# Antibody Fv mutations against an Actinomycetes sensor histidine kinase

The target is a sensor histidine kinase from Actinomycetes, possibly a single domain of it: MRIDLDESVTDGAKAPGATGRTAYRVVQEALTNARKHAPGQPVTITVHGAPGAGLTVEVTNPVPEGTRPRVPGGELGLIGLQERAALVGGALTYGRHGQTHRVQARLPWPA

The starting Fv, with heavy (HC) and light (LC) chains each numbered sequentially: VH: QVQLQQSGAELVKPGASVKLSCKASGYTFKYFTMNWVRQRPEQGLEWIGWIRVRNGRTQYNEKFKGKATLTTDTSSSTAYMQLSRLTSEDSAVYFCARAAQTLLNDYWGQGTLVTVSA VL: DIVMTQSPATLSVTPGDRVSLSCRASQSVSKQVHWYQQKSHESPRLLIKYASQLASGIPSRFSGSGSGSDFTLSINSVEPEDVGVYYCQNDFDNILTFGAGTKLELK

Predicted starting complex, target first:
């Protein structure tokens, strides 16, 4: 598993509690879905943001050729997180993007 | 208060290059992404590209690859766009816009008019 | 690229009218649609983010709705200062695409 962090998130600045908790849950749920639907595939997590600019979390995994994801209930966790992201003034999207599956959260971070 | 002050109008000949500037104030410049947008006469908005100030990463509209080059100078809080090999099709107003939450353009500069005339 | 189709191209209104502007994406973009207002000789201004969230400082007569591929900007009682061009924009793939705009003008 590979994690890429933007130095701004690690500069000693703290995202608001609701934003940080939502980001954590997005990563947790995205990893759970990746294990379920693309077992054995590498997962890339990118986190970047700064005060005023927002916080973006992106989790991607390859979708092997010839594999069709069947998601009976796996998306229920992401649907709930999508509504949670909207409540804090952000957004969450998920789905296939070419040969990868992507979960992306964009969350506010006040200055 | 957030402000984006763009450089003055340019009148240039075909084949020339220009470098437009966008000076930011009222916020921490390196924390944000800067978008650039073109608006040709009586036409809509066209996205050119963005640059993440902190690390210099860019994304370009394929239409503008080879035409536009985005850079920043953090010491002067200024974003730049160089436009190369200008033609009359490049005559337009060019805007810079600060992006919040990655790509939400919440503050815009006043625009720079570029006129390419033989 | 995702194509954003706006309609109508021009809308003539009287102050006080309730109006709706349409924006259709060529594929699902979830709620990743934002709306901008551009008045004559001015820069664009962000009105609505993520389909339905009112941007800071925007009057409550503006609202947005939609998800997937069909989006609507509504003005429940048009004011004379609302004259201008309205653009929808998606950023679903971290690539920005604008619609052609809807011009709102007074009769």
């Amino acid at each position: 598993m590979r994690i890429d962090l933007d130095e701004s998130v690690t500069d000693g600045a703290k995202a608001p509690g609701a934003t940080g908790r939502t980001a954590y849950r997005v990563v947790q749920e995205a990893l759970t879905n990746a294990r379920k639907h693309a077992p054995g595939q590498p997962v890339t997590i990118t986190v970047h943001g700064a005060p005023g600019a927002g916080l973006t979390v992106e989790v991607t995994n390859p979708v092997p050729e010839g594999t069709r994801p069947r998601v009976p209930g796996g998306e229920l966790g992401l649907i709930g997180l999508q509504e949670r992201a909207a409540l804090v003034g952000g957004a969450l999207t998920y789905g296939r993007h070419g040969q990868t599956h992507r979960v992306q959260a964009r969350l506010p971070w006040p200055a | 208060q957030v402000q984006l002050q763009q450089s003055g109008a340019e009148l240039v000949k075909p084949g020339a290059s220009v470098k437009l500037s966008c000076k930011a104030s009222g916020y921490t410049f390196k924390y944000f992404t800067m978008n650039w947008v073109r608006q040709r006469p009586e036409q809509g908005l066209e996205w050119i590209g963005w640059i993440r100030v902190r690390n210099g990463r860019t994304q370009y509209n394929e239409k503008f690859k080879g035409k536009a080059t985005l850079t920043t100078d953090t010491s002067s809080s200024t974003a730049y766009m160089q436009l190369s090999r200008l033609t009359s099709e490049d005559s337009a107003v060019y805007f810079c816009a600060r992006a919040a939450q990655t790509l939400l353009n919440d503050y815009w500069g006043q625009g720079t008019l570029v006129t390419v005339s033989a | 690229d995702i194509v954003m189709t706006q309609s109508p191209a021009t809308l003539s209104v009287t102050p006080g009218d309730r109006v709706s502007l349409s924006c259709r994406a060529s594929q699902s973009v979830s709620k990743q649609v934002h709306w901008y207002q551009q008045k004559s000789h001015e820069s664009p201004r962000l009105l609505i983010k993520y389909a339905s969230q009112l941007a800071s400082g925007i009057p409550s007569r503006f609202s947005g709705s939609g998800s997937g591929s069909d989006f609507t900007l509504s003005i429940n009682s048009v004011e004379p200062e609302d004259v201008g061009v309205y653009y929808c924009q998606n950023d679903f793939d971290n690539i920005l695409t604008f619609g052609a705009g809807t011009k709102l003008e007074l009769k």

All structures and effects on binding here are computational predictions, not measurements.

## LC D93G

LC D93G leaves computed binding about level, so the starting design remains the running best. In CDR-L3, the aspartate hydrogen bonds to target H97 and rests against it, whereas glycine only grazes H97 and R102. LC F92 also loses its backbone bond to target R102, while LC N94 gains a bond to target E58. The aspartate's contacts appear dispensable, or at least replaceable.

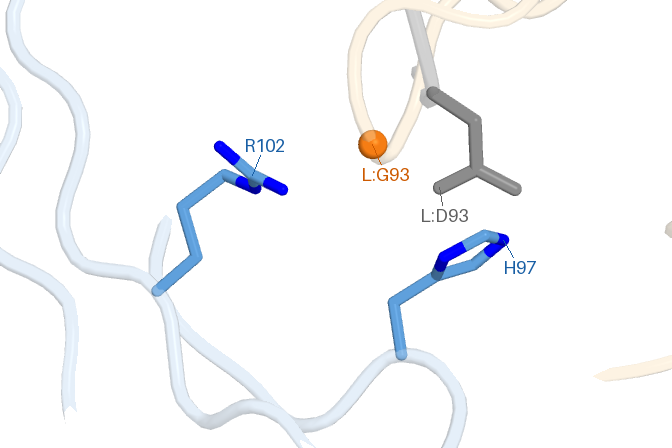
LC D93G near target H97 and R102, with the old side chain in gray, the new residue in orange and target residues in blue. In every panel, a dashed line is a polar contact in that particular model; the discussion ignores those that don't recur across predictions.

## HC Q101Y

With HC Q101Y, computed binding goes down. This CDR-H3 position keeps its backbone-to-backbone hydrogen bond with target A53, but its packing moves from target L107 and P108 to G54, R106 and L107. The ring may suit the space less well than glutamine, though the contacts show no clear cause.

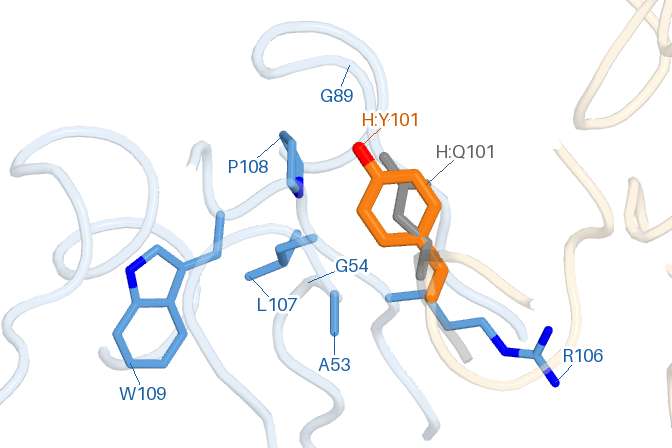
HC Q101Y among target A53, G54, R106, L107 and P108.

## LC Y50H

The predicted effect of LC Y50H is strongly negative. The CDR-L2 tyrosine lies against target G90 and A91, while histidine finds no stable contact. Hydrogen bonds from HC T102 to target T56 and from LC Q53 to the target G90 backbone also disappear, although LC N94 gains one to target E58. Glycine and alanine offer a shallow surface that a large ring probably covers better than a smaller, more polar one.

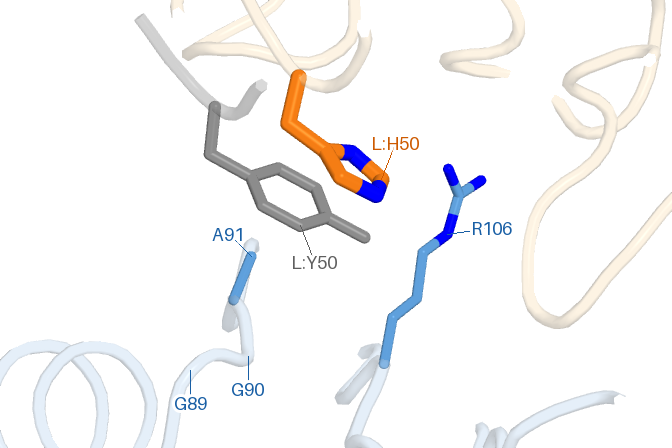
LC Y50H beside target G89, G90, A91 and R106.

## HC Y31K

HC Y31K sends computed binding sharply down. In CDR-H1, the tyrosine sits against target A50 and P51, a nonpolar patch well suited to an aromatic ring. The mutant cannot be placed reliably on the target, so its contacts are unknown. A flexible, charged lysine is plausibly a poor partner for that patch.

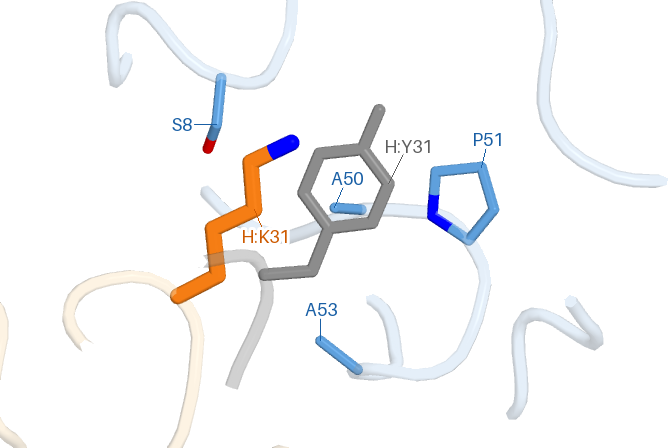
HC Y31K with target S8, A50, P51 and A53.

## HC Q101T

Computed binding goes down for HC Q101T. Threonine keeps the backbone pairing with target A53, trades packing on L107 and P108 for H48, A53 and G54, and adds hydrogen bonds to T56 and the A53 backbone.

Other residues rearrange too. HC A100 gains contact with target A53, HC T102 exchanges its bond to target T56 for packing on R106, LC Q32 leaves target T93, and LC Q53 switches its bond from the target G90 backbone to that of G89. The new contacts apparently do not repay those given up.

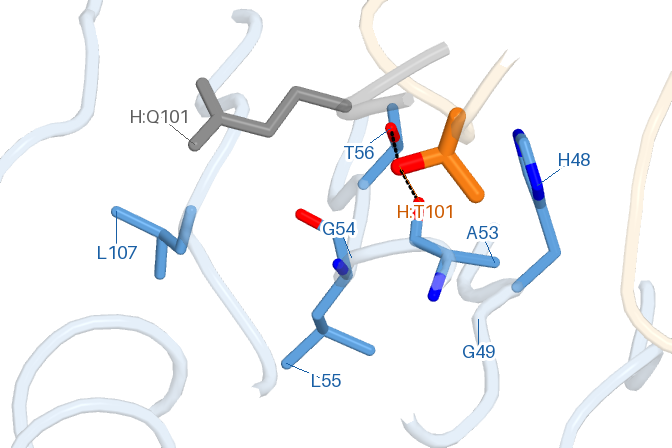
HC Q101T among target H48, A53, G54, T56 and L107.

## LC Y50T

LC Y50T has a large negative predicted effect. Where tyrosine covers target G90 and A91, threonine hardly reaches A91. As with histidine, HC T102 and LC Q53 lose their bonds to target T56 and G90. A new salt bridge from HC R57 to target D4 and a bond from LC N94 to target E58 do not compensate. Both replacements suggest that this site needs tyrosine's reach and broad face.

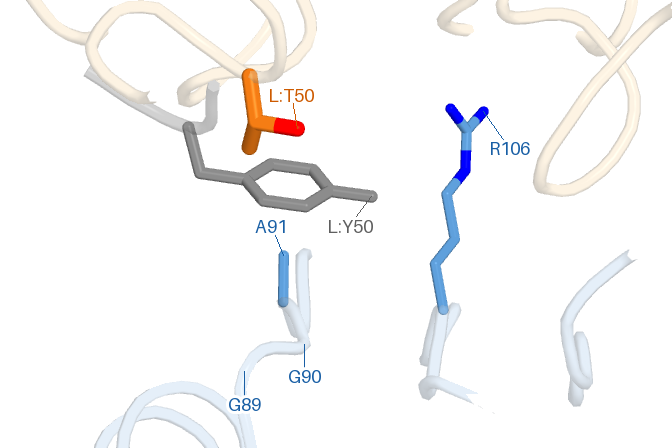
LC Y50T beside target G89, G90, A91 and R106.

## LC D91S

Under LC D91S, computed binding goes down steeply. Serine preserves this CDR-L3 position's backbone hydrogen bond to target R106 but cannot form the aspartate's salt bridge, and the binder shifts. Among the changes, HC Y31 leaves target P51, HC T102 loses its bond to target T56, and HC R57 pairs with target E58 while approaching the like-charged R102. The charge pair with R106 may therefore help set the whole pose.

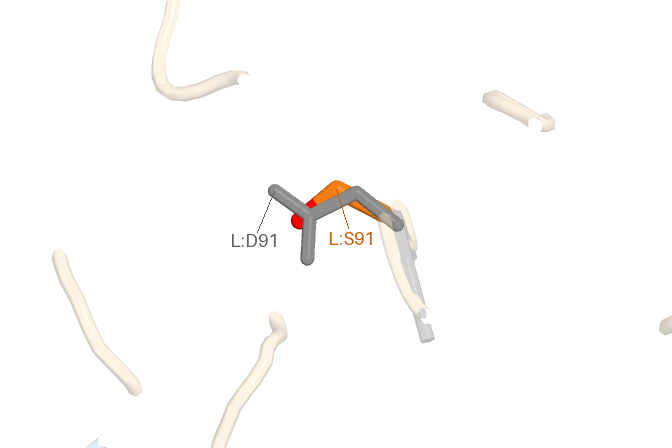
LC D91S, with the old binder overlaid on the new pose and no target residue near enough to draw.

## HC F32P

For HC F32P, the predicted effect is heavily negative. The CDR-H1 phenylalanine presses against target G52 and A53, which proline only skims. Lost coverage is a likely cause, and proline's constrained backbone may also disturb the loop.

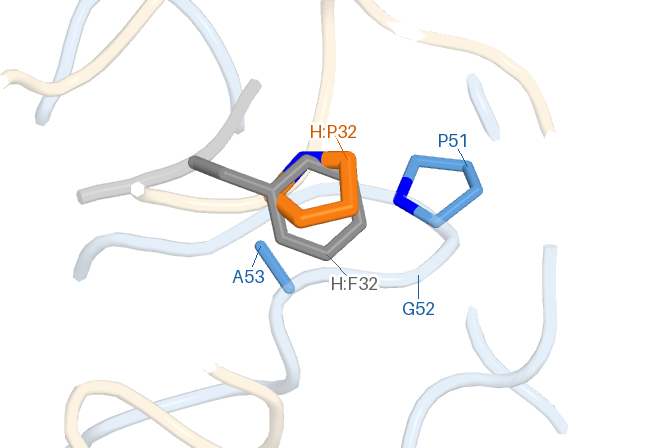
HC F32P next to target P51, G52 and A53.

## HC Q101N

HC Q101N takes computed binding up and becomes the running best. Asparagine retains the backbone pairing with target A53 and packs against G54 and R106 instead of L107 and P108. It also hydrogen bonds to target T56 and the backbones of L55 and L107. Elsewhere, HC T102 loses its bond to target T56, and LC N94 gains one to target E58.

An amide one carbon shorter than glutamine seems well placed to meet the target's backbone. Tyrosine finds similar packing and threonine reaches T56, but neither makes the L55 and L107 bonds, which may be what sets asparagine apart.

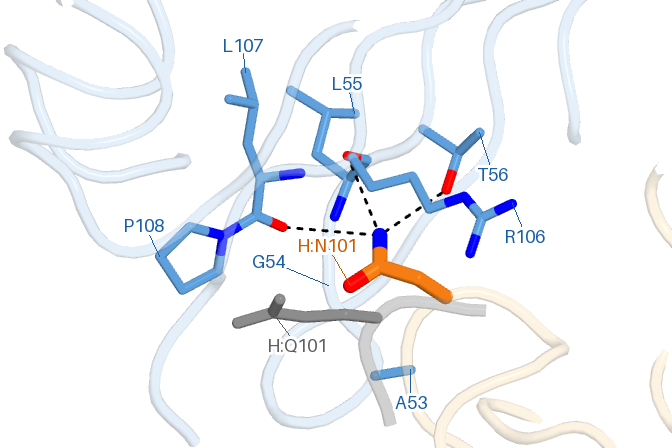
HC Q101N among target A53, G54, L55, T56, R106 and L107.

## HC L103M

Added on top of HC Q101N, HC L103M has a neutral predicted effect and is not kept. Leucine and methionine both merely brush target R106 from CDR-H3, so the exchange changes little at the interface.

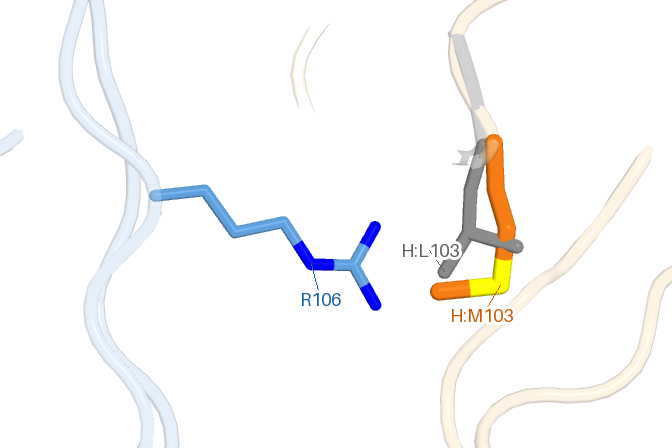
HC L103M near target R106.

## LC F92S

Computed binding goes far down with LC F92S. The CDR-L3 phenylalanine lies against target T93 and H97, and its backbone bonds to R102. Serine has only glancing contact with T93, R102 and Q104. Although LC N94 gains a bond to target R106, losses spread: HC N101 lets go of target T56, LC Y50 of target R106, and LC Q53 of the target G90 backbone. The ring may help seat the neighboring loops.

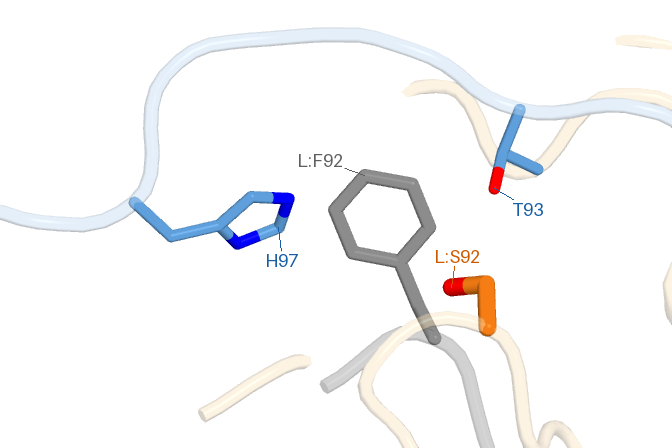
LC F92S beside target T93 and H97.

## HC F32Y

HC F32Y makes no clear difference to computed binding, and phenylalanine stays. Tyrosine keeps the packing against target G52 and A53 and adds hydrogen bonds to their backbones. These may only offset the cost of taking polar groups out of water.

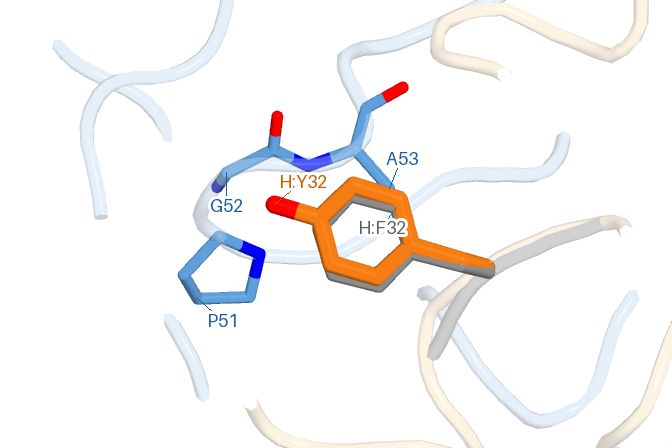
HC F32Y next to target P51, G52 and A53.

## LC S30Q

The predicted effect of LC S30Q is positive, and the mutation joins HC Q101N in the running best. The CDR-L1 serine scarcely reaches target Q82, L92 and T93. Glutamine packs against T93 and hydrogen bonds to Q82 and the Y94 backbone. Its length probably lets a polar group span the gap, outweighing the loss of a salt bridge between HC R54 and target D11.

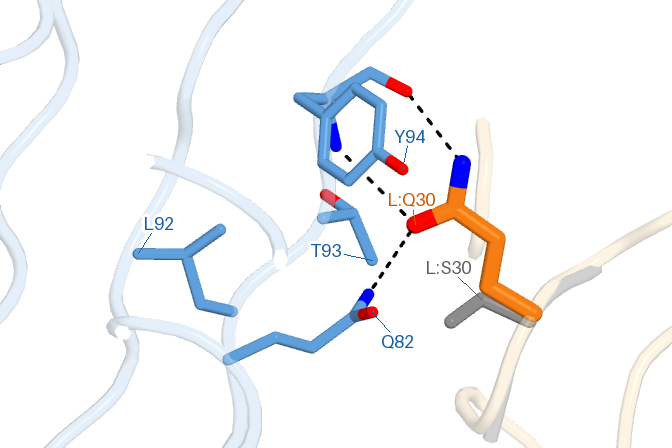
LC S30Q among target Q82, L92, T93 and Y94.

## HC R54S

Computed binding holds steady with HC R54S, which is not carried forward. In the running best, this CDR-H2 arginine only grazes target S8, and serine is similarly loose near D6, S8 and V9. Although arginine forms a salt bridge with target E7 in the starting design, it seems to contribute little now.

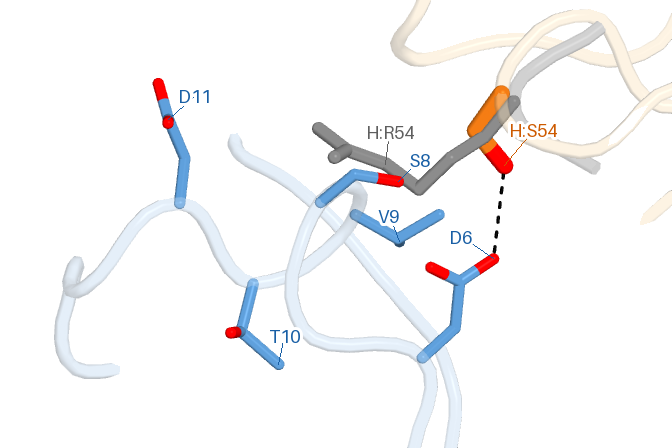
HC R54S near target D6, S8, V9 and D11.

## LC F92Y

LC F92Y is neutral in its predicted effect, leaving the running best unchanged. Tyrosine reproduces the packing against target T93 and H97 and the backbone bond to R102. Set beside the serine mutant, this suggests that the ring matters and the added hydroxyl does not.

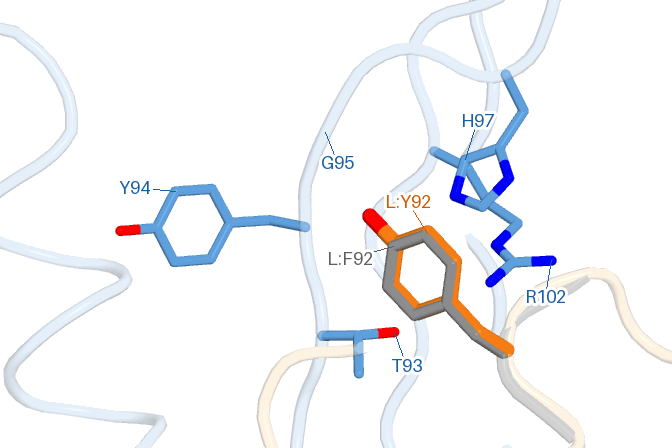
LC F92Y beside target T93, H97 and R102.

## LC Q30Y

LC Q30Y brings computed binding down, so glutamine stays. Tyrosine rests against target Q82 and T93 but lacks the hydrogen bonds to Q82 and the Y94 backbone. LC Y50 also loses contact with target G90, and LC Q53 moves its bond from the target G90 backbone to that of G89. Reach alone seems insufficient without the amide's bonding.

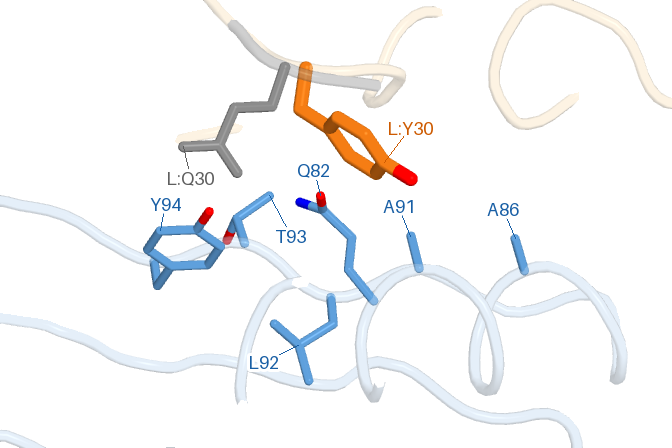
LC Q30Y among target Q82, L92, T93 and Y94.

## HC F32Q

With HC F32Q, computed binding is essentially unchanged, and the mutation is not kept. Glutamine replaces the ring's packing on target G52 with a bond to its backbone and still lies against A53. HC R52 loses its bond to target H48, and HC A100 its contact with target A53. An aromatic ring thus appears optional here, and proline's penalty more likely reflects poor reach or backbone strain.

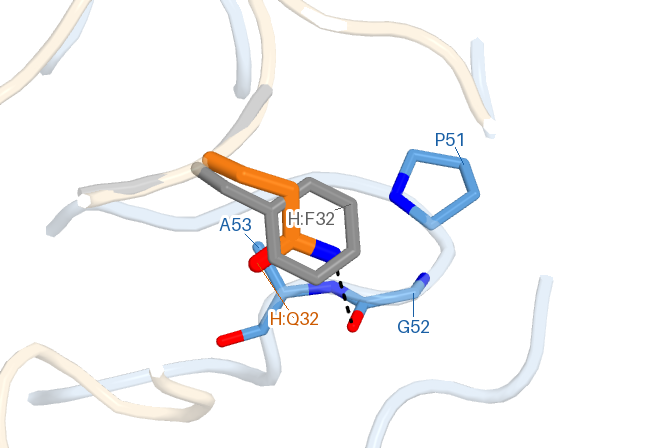
HC F32Q next to target P51, G52 and A53.

## HC Q101N with LC S30Q

The best design overall carries HC Q101N and LC S30Q. Its computed binding is far above that of the starting design, and its interface is predicted with confidence.

Final sequences: VH: QVQLQQSGAELVKPGASVKLSCKASGYTFKYFTMNWVRQRPEQGLEWIGWIRVRNGRTQYNEKFKGKATLTTDTSSSTAYMQLSRLTSEDSAVYFCARAANTLLNDYWGQGTLVTVSA VL: DIVMTQSPATLSVTPGDRVSLSCRASQSVQKQVHWYQQKSHESPRLLIKYASQLASGIPSRFSGSGSGSDFTLSINSVEPEDVGVYYCQNDFDNILTFGAGTKLELK

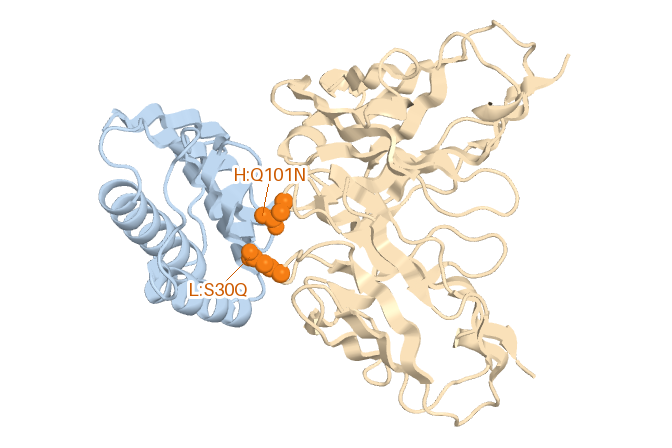
The whole final complex, with the target in pale blue, the binder in pale orange, and HC N101 and LC Q30 as orange spheres.

The predictions favor amides of fitting length where the target offers backbone hydrogen bonds: asparagine at HC 101 for target L55 and L107, along with the T56 contact, and glutamine at LC 30 for target Y94 and nearby Q82. They also favor keeping LC D91 opposite target R106, HC Y31 on target A50 and P51, LC Y50 on target G90 and A91, and phenylalanine or tyrosine at LC 92 on target T93 and H97.

HC 32 accepts phenylalanine, tyrosine or glutamine against target G52 and A53, while HC 54, HC 103 and LC 93 each tolerate the replacement tried. The predictions argue against shrinking LC 50 or LC 92, removing the charge at LC 91, and placing lysine at HC 31, proline at HC 32, tyrosine at LC 30, or tyrosine or threonine at HC 101.